# Side-chain swaps in a minibinder for a JAB domain protein

The target was a JAB domain-containing protein from Cellvibrionaceae.

Target sequence: MLEVIAKLPTEGILLIEEQAISIIESFKQDTPSATESAGVLIGEYRESQHIRIVDATKPCKYDRSTRFSFDRRSPQHQKSVLSAWRSSGNTQTWIGEWHTHPEDHPTPSSKDIYEWKKALPNRPMIMLIQGRKTRWIGISLKPEIICITDYLN

Starting minibinder: MRLREEFGITKFYDPEDFADLVKEFDKEYLEILLEIVLVSMELNKGDEEAMKELKEMKKAVIEQLKEVSQ

Modelled complex:
């Protein structure tokens, strides 16, 4: 499991560190009965519009899932963000979200697009969809949702 | 940027559903939720709409904590 390094449409660099990727990949829907998983991405905005993602939260108690949906109900996701914010000296924050799709090569659904436009804050946010074989990564720069395509590794 | 969005508490929970949702949580998770609401209130001082919603959330969580602590 390797980190992701990509060029953002803002000309900054996106780094997703290996430990966050490892967590997300461990939730692949690689059996017919596997349910959707989701969490939030934790990281920081760096100089020159760089974005560094250091952690991903996991499905936890009181979250609800089906094969095709995930309802992130647990306050533990926000607690993890608060903990990172405190331990980092107020530099790490909620910087995106991730979820899984059961297909090999995911793209966002119309429901995904609608939910992101409704729920994400008005600052750059990273979205990651984990399929069985590949992943889709995008950035919300409201009102735009832009697919990340310029991978450097 | 408004600091309430750092934790997304009002974006995670629909105010209309919140009172019913908190009834599902055990004491440990209610205490986590209360902490998040209180931090969010601290960070959103000066935003009257956010504070109104957060005060309602705080009241609902505290009331449920009393119920589960009897």
């Amino acid at each position: 499991m390797l980190e992701v390094i990509a060029k953002l449409p803002t000309e900054g660099i996106l780094l997703i560190e290996e430990q966050a990727i490892s967590i997300i990949e461990s939730f692949k829907q690689d059996t017919p009965s596997a349910t959707e998983s989701a969490g939030v991405l934790i990281g920081e905005y760096r100089e020159s519009q760089h974005i560094r993602i250091v952690d991903a939260t996991k499905p936890c108690k009181y979250d609800r899932s089906t094969r095709f949906s995930f309802d992130r109900r647990s306050p533990q996701h926000q607690k993890s963000v608060l903990s990172a914010w405190r331990s980092s000296g107020n530099t790490q924050t909620w910087i995106g979200e991730w979820h899984t799709h059961p297909e090999d090569h995911p793209t966002p659904s119309s429901k995904d697009i609608y939910e992101w436009k409704k729920a994400l804050p008005n600052r750059p946010m990273i979205m990651l969809i984990q399929g069985r074989k590949t992943r889709w990564i995008g950035i919300s720069l409201k009102p735009e949702i832009i697919c990340i395509t310029d991978y450097l590794n | 940027m408004r600091l309430r969005e750092e934790f997304g508490i009002t974006k995670f929970y629909d105010p209309e559903d919140f009172a019913d949702l908190v009834k599902e949580f055990d004491k440990e998770y209610l205490e986590i939720l209360l902490e998040i609401v209180l931090v969010s209130m601290e960070l959103n001082k000066g935003d009257e709409e956010a504070m109104k919603e957060l005060k309602e959330m705080k009241k609902a969580v505290i009331e449920q904590l009393k119920e589960v602590s009897q």

All structures and binding changes here were computed by a model that scored predicted interfaces, and none was measured.

## The N-terminal loop and helix 2

The first mutant, p.Glu5Asp, was superior to the starting design by the score and became the running best. In the binder's N-terminal loop, Glu5 had rested against target Pro121 and made a backbone hydrogen bond to Arg123. The shorter Asp kept only the bond. Binder Glu6 gained backbone hydrogen bonds with target Thr93 and Trp94, and binder Leu43 reached Trp85, suggesting that the loop had settled better against the target's strand.

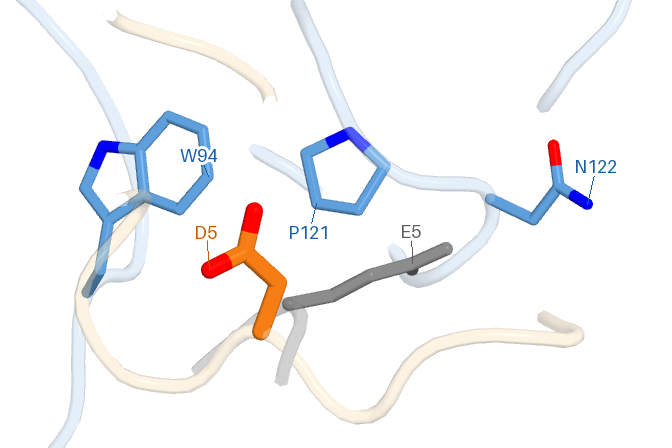
The p.Glu5Asp swap near target Trp94, Pro121 and Asn122, with the old side chain gray, the new one orange and target residues blue. These views use one predicted model apiece and draw its polar contacts as dashes; some don't hold up in repeat predictions, and the text doesn't count them.

For p.Glu24Tyr, in binder helix 2, the predicted effect was strongly negative. Glu24 had formed salt bridges with target Arg64 and Arg73, whereas Tyr only grazed target Tyr62. A neutral ring apparently could not replace a carboxylate between these arginines.

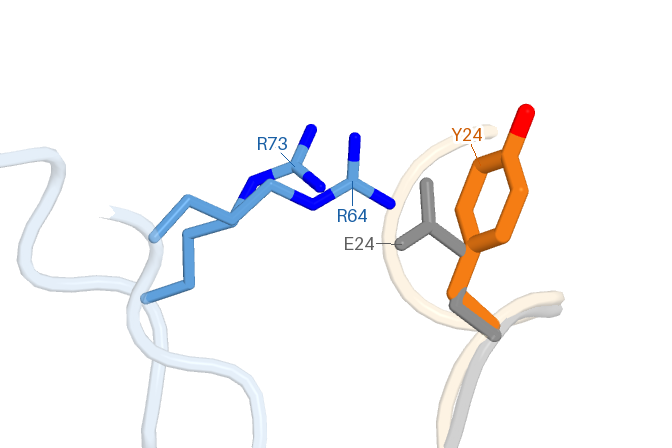
The p.Glu24Tyr swap with target Arg64 and Arg73.

The loop swap p.Glu6Asp was predicted to be tolerated, with about the same score, and was not carried forward. Asp retained the backbone bonds to target Thr93 and Trp94 but lost the side-chain hydrogen bond to Thr93. That bond therefore seemed dispensable, at least while the residue stayed acidic.

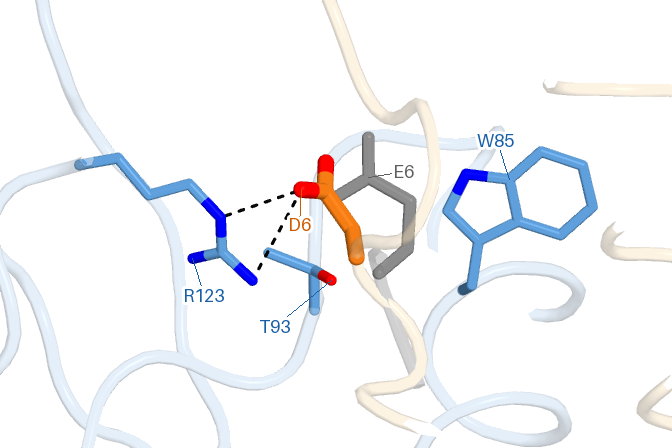
The p.Glu6Asp swap with target Trp85, Thr93 and Arg123.

## Helix 2 and the loop after it

The p.Asp26Trp mutant was expected to be a much weaker binder. In the loop between helices 2 and 3, Asp26 had made a salt bridge with target Lys61 and hydrogen bonds to Tyr62. The mutant could not be placed reliably, so its contacts were unknown, but a bulky, uncharged indole could not have kept the salt bridge.

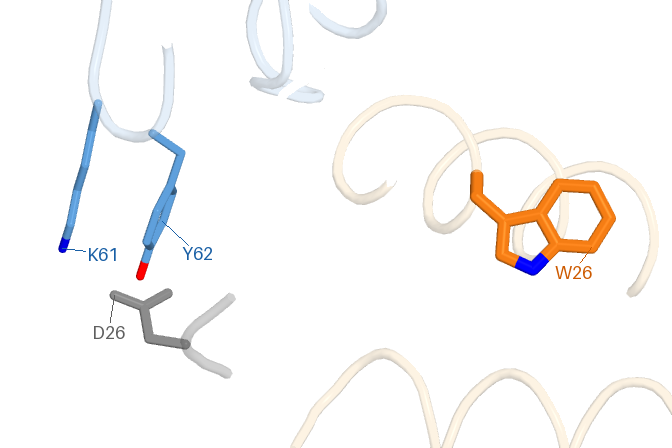
The p.Asp26Trp swap, laid onto the earlier design's pose, with target Lys61 and Tyr62.

In helix 2, p.Leu21Gln was far inferior by the score. Leu21 had only brushed target Arg73, and Gln made similarly faint contact with Arg72. The contacts did not explain so large a drop; perhaps leucine helped support the binder's own fold.

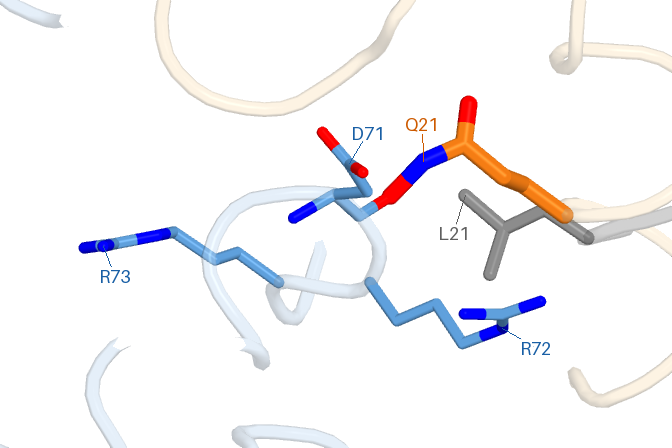
The p.Leu21Gln swap with target Asp71, Arg72 and Arg73.

The predicted effect of p.Leu21Ile was negative, though less so than with Gln. Ile kept the light contact with target Arg73, while binder Lys11 came near the like charge of target Arg72. Hydrophobicity alone was apparently insufficient, and leucine's shape or greater preference for helices may have mattered too.

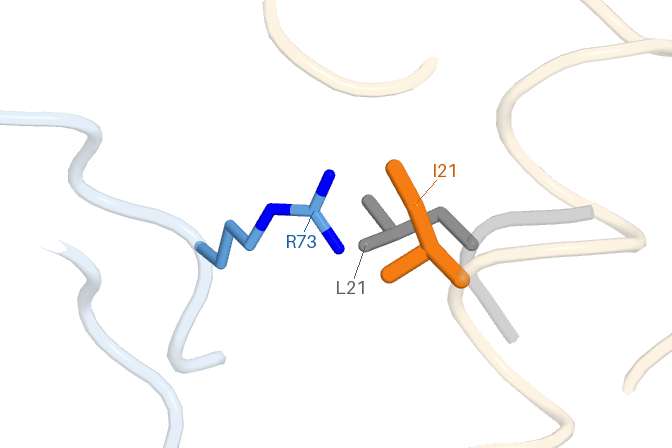
The p.Leu21Ile swap with target Arg73.

## Helices 3 and 1

In helix 3, p.Ile32Trp was predicted to be advantageous and joined Asp5 in the running best. Ile32 had lain against target Pro75 and Lys79, while Trp covered Gln76 and Lys79. Binder Tyr29 gained a hydrogen bond to Gln76, Val39 reached Trp85, and Ile36 traded Leu82 for Lys79, although Asp26 lost its side-chain bond to Tyr62. The broad ring probably suited the long side chains on this target helix.

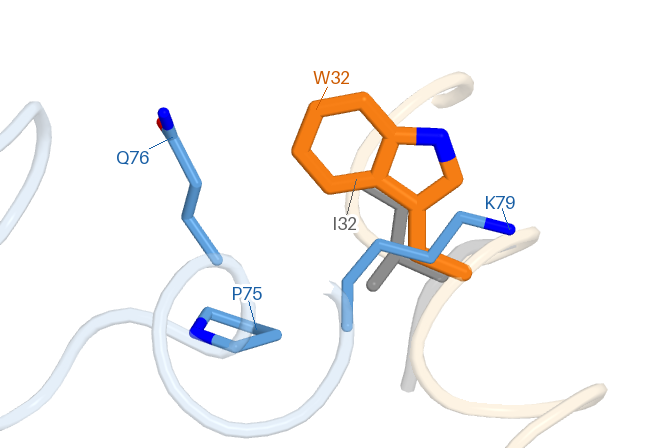
The p.Ile32Trp swap with target Pro75, Gln76 and Lys79.

The p.Ile9Gly mutant, altered in helix 1, was expected to be a weaker binder. Both residues made only marginal contact with target Gln78, and binder Glu6 lost its side-chain bond to Thr93. Because losing that bond had been tolerated earlier, a likelier cause was that flexible glycine loosened the helix.

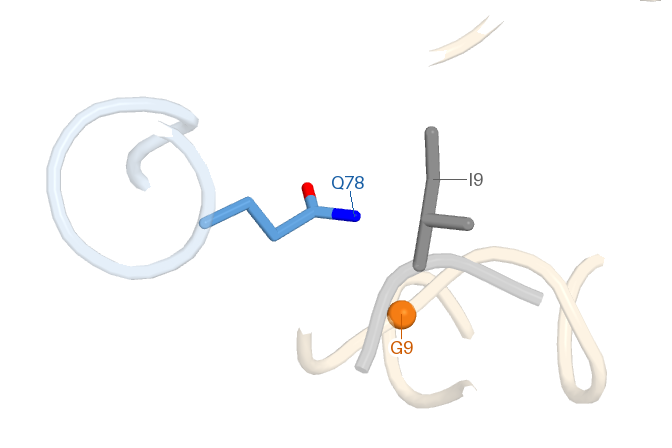
The p.Ile9Gly swap with target Gln78.

## The region around position 25

The swap p.Phe25Ala was predicted to be severely damaging. From the loop after helix 2, Phe25 had nestled against target Tyr62 and Pro75, both good partners for an aromatic ring. The model found no dependable placement for the mutant, plausibly because a methyl group left that surface uncovered.

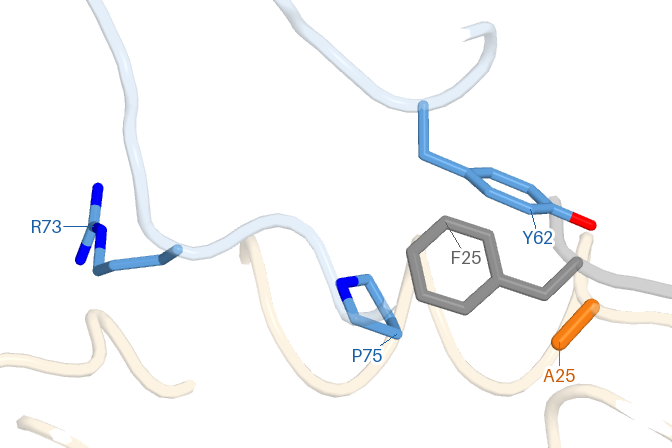
The p.Phe25Ala swap with target Tyr62, Arg73 and Pro75.

With p.Glu24Arg, the mutant was far inferior to the running best by the score. The salt bridges to target Arg64 and Arg73 disappeared, and the new positive charge sat near Arg64. Since neutral Tyr had also fared badly, losing the acid was probably costly even without repulsion.

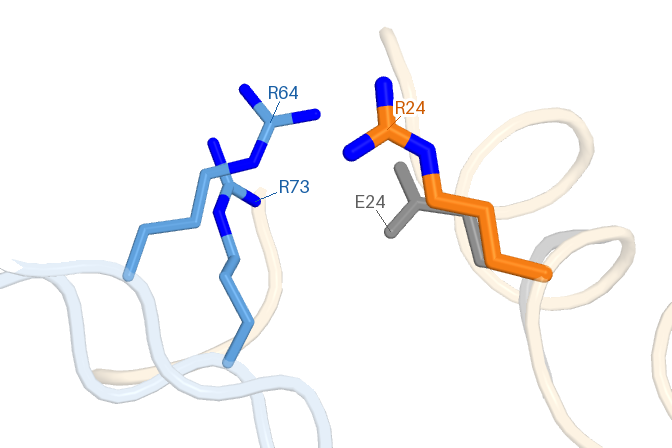
The p.Glu24Arg swap with target Arg64 and Arg73.

## Helix 3 and the loops

The predicted effect of p.Ser40Thr, in helix 3, was positive, and it entered the running best alongside Asp5 and Trp32. Neither Ser nor Thr touched the target consistently. In binder helix 1, Thr10 gained a hydrogen bond to the backbone of target Ala119 and Lys11 a salt bridge with Asp71, while Lys11 left Trp94 and Phe12 left Arg72. Any benefit seemed indirect, perhaps from the added methyl group adjusting how the binder's helices sat together.

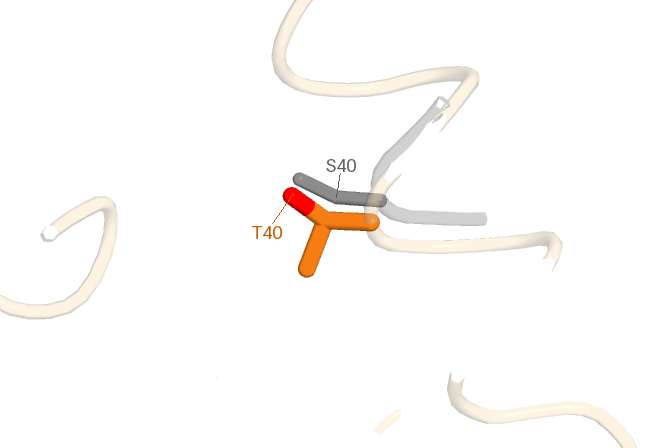
The p.Ser40Thr swap, with no target residue close enough to be drawn.

The loop mutant p.Asp26Met was expected to bind much more weakly. Asp26 had held its salt bridge to target Lys61 and a backbone hydrogen bond to Tyr62, whereas the mutant's position on the target was uncertain. Met is slimmer and more flexible than Trp, so the missing charge looked a likelier shared cause than ring bulk.

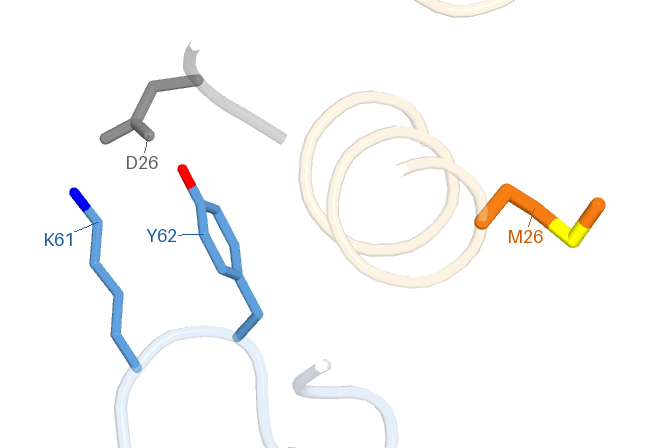
The p.Asp26Met swap, laid onto the earlier design's pose, with target Lys61 and Tyr62.

In helix 3, p.Tyr29Asp was inferior by the score. Tyr29 had leaned on target Lys61, Tyr62 and Pro75 and hydrogen-bonded to Gln76. Asp kept much of this and added a salt bridge to Lys61 and a hydrogen bond to Tyr62. Elsewhere, binder Asp5, Gly8 and Thr10 lost contacts with target Trp94, Gln78 and Ala119, respectively, while Lys11 and Phe12 gained some. The new polar bonds apparently did not compensate for the missing ring and that rearrangement.

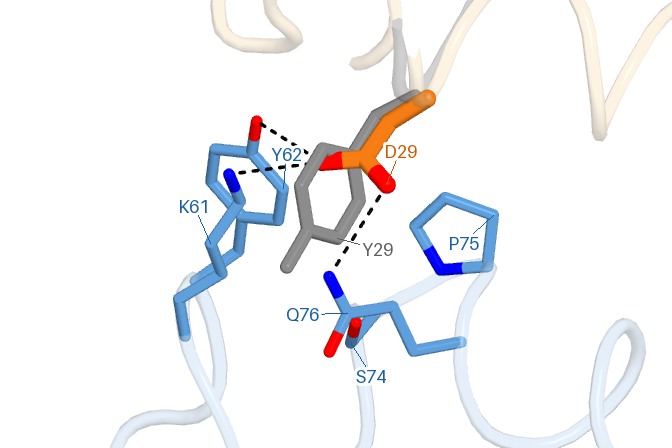
The p.Tyr29Asp swap with target Lys61, Tyr62, Ser74, Pro75 and Gln76.

The N-terminal loop swap p.Glu6His was predicted to be damaging. Like Asp before it, His kept the backbone bonds to target Thr93 and Trp94 and lost the side-chain bond, so that loss alone could not explain the outcome. Its ring or lack of negative charge may have been responsible. The binder's N-terminal contacts also shifted as they had with p.Tyr29Asp, so that shift was not specific to this position.

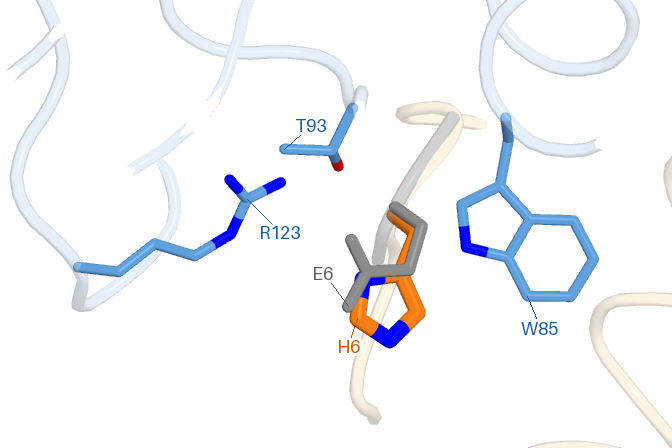
The p.Glu6His swap with target Trp85, Thr93 and Arg123.

For p.Trp32Ile, which restored the original helix 3 residue, the predicted effect was negative. Ile touched target Pro75 and Lys79 again and gave up Gln76. Binder Asp5, Gly8 and Thr10 lost the same contacts as in the preceding mutant, while Lys11 and Tyr13 gained others. The result supported a preference for the larger ring with Thr40 present as well.

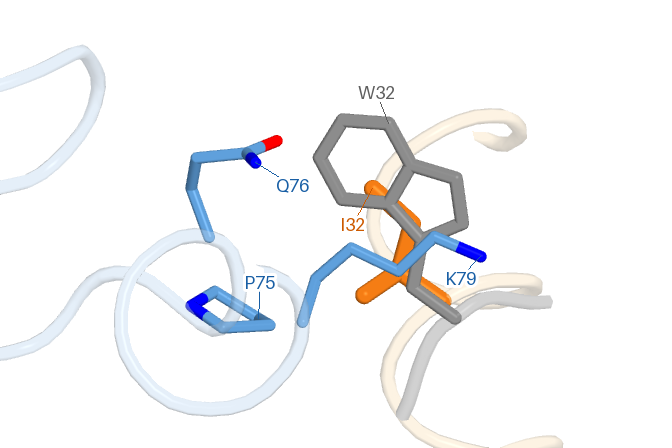
The p.Trp32Ile swap with target Pro75, Gln76 and Lys79.

The p.Asp26Tyr mutant was far inferior by the score. The binder adopted a different pose, in which Tyr26 had no persistent target contact in place of Asp's bonds to Lys61 and Tyr62. Trp, Met and Tyr were all larger and uncharged, suggesting that a compact acid helped hold this loop on the target.

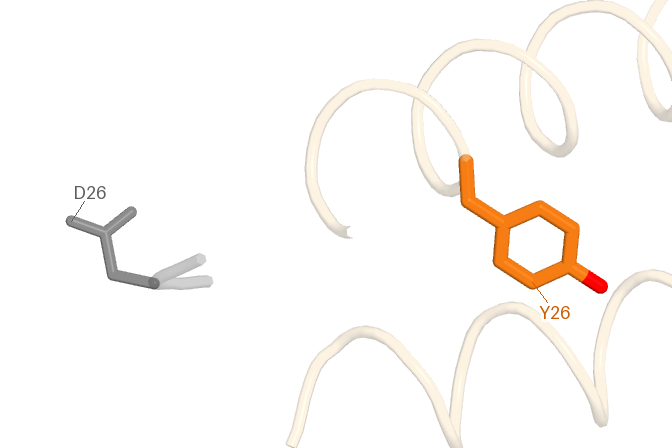
The p.Asp26Tyr swap, with the old binder laid onto the new pose and no target residue close enough to be drawn.

## The whole interface

The overall best design was p.Glu5Asp + p.Ile32Trp + p.Ser40Thr. It was far superior to the starting design by the score, and its interface was predicted with confidence.

Final minibinder: MRLRDEFGITKFYDPEDFADLVKEFDKEYLEWLLEIVLVTMELNKGDEEAMKELKEMKKAVIEQLKEVSQ

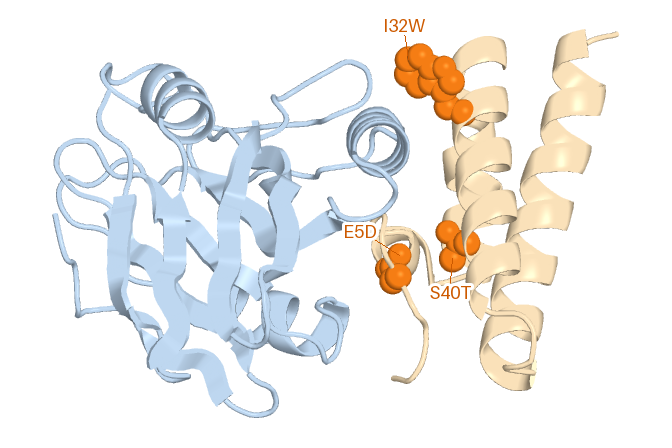
The whole final complex, with the target pale blue, the binder pale orange and the side chains that differ from the start as orange spheres.

The predictions most strongly favored an acid, aromatic, acid sequence at binder positions 24 to 26. Glu24 paired with target Arg64 and Arg73, Phe25 covered Tyr62 and Pro75, and Asp26 engaged Lys61 and Tyr62. In helix 3 they favored large aromatics, with Tyr29 over target Lys61, Tyr62 and Pro75, and Trp32 over Gln76 and Lys79. Binder Phe7, Val39 and Leu43 supplied hydrophobic contact around target Trp85, and Glu35 paired with Lys79 and Arg86, though these positions were never varied.

In the N-terminal loop, the predictions favored Asp5 and either acid at position 6, whose backbone bonded to target Thr93 and Trp94. They also preferred Ile9, Leu21 and Thr40, which had little or no target contact and may have shaped the binder itself. They argued against removing the charge at 24 or 26, shrinking the aromatics at 25, 29 or 32, and introducing His at 6, Gly at 9, or Gln or Ile at 21.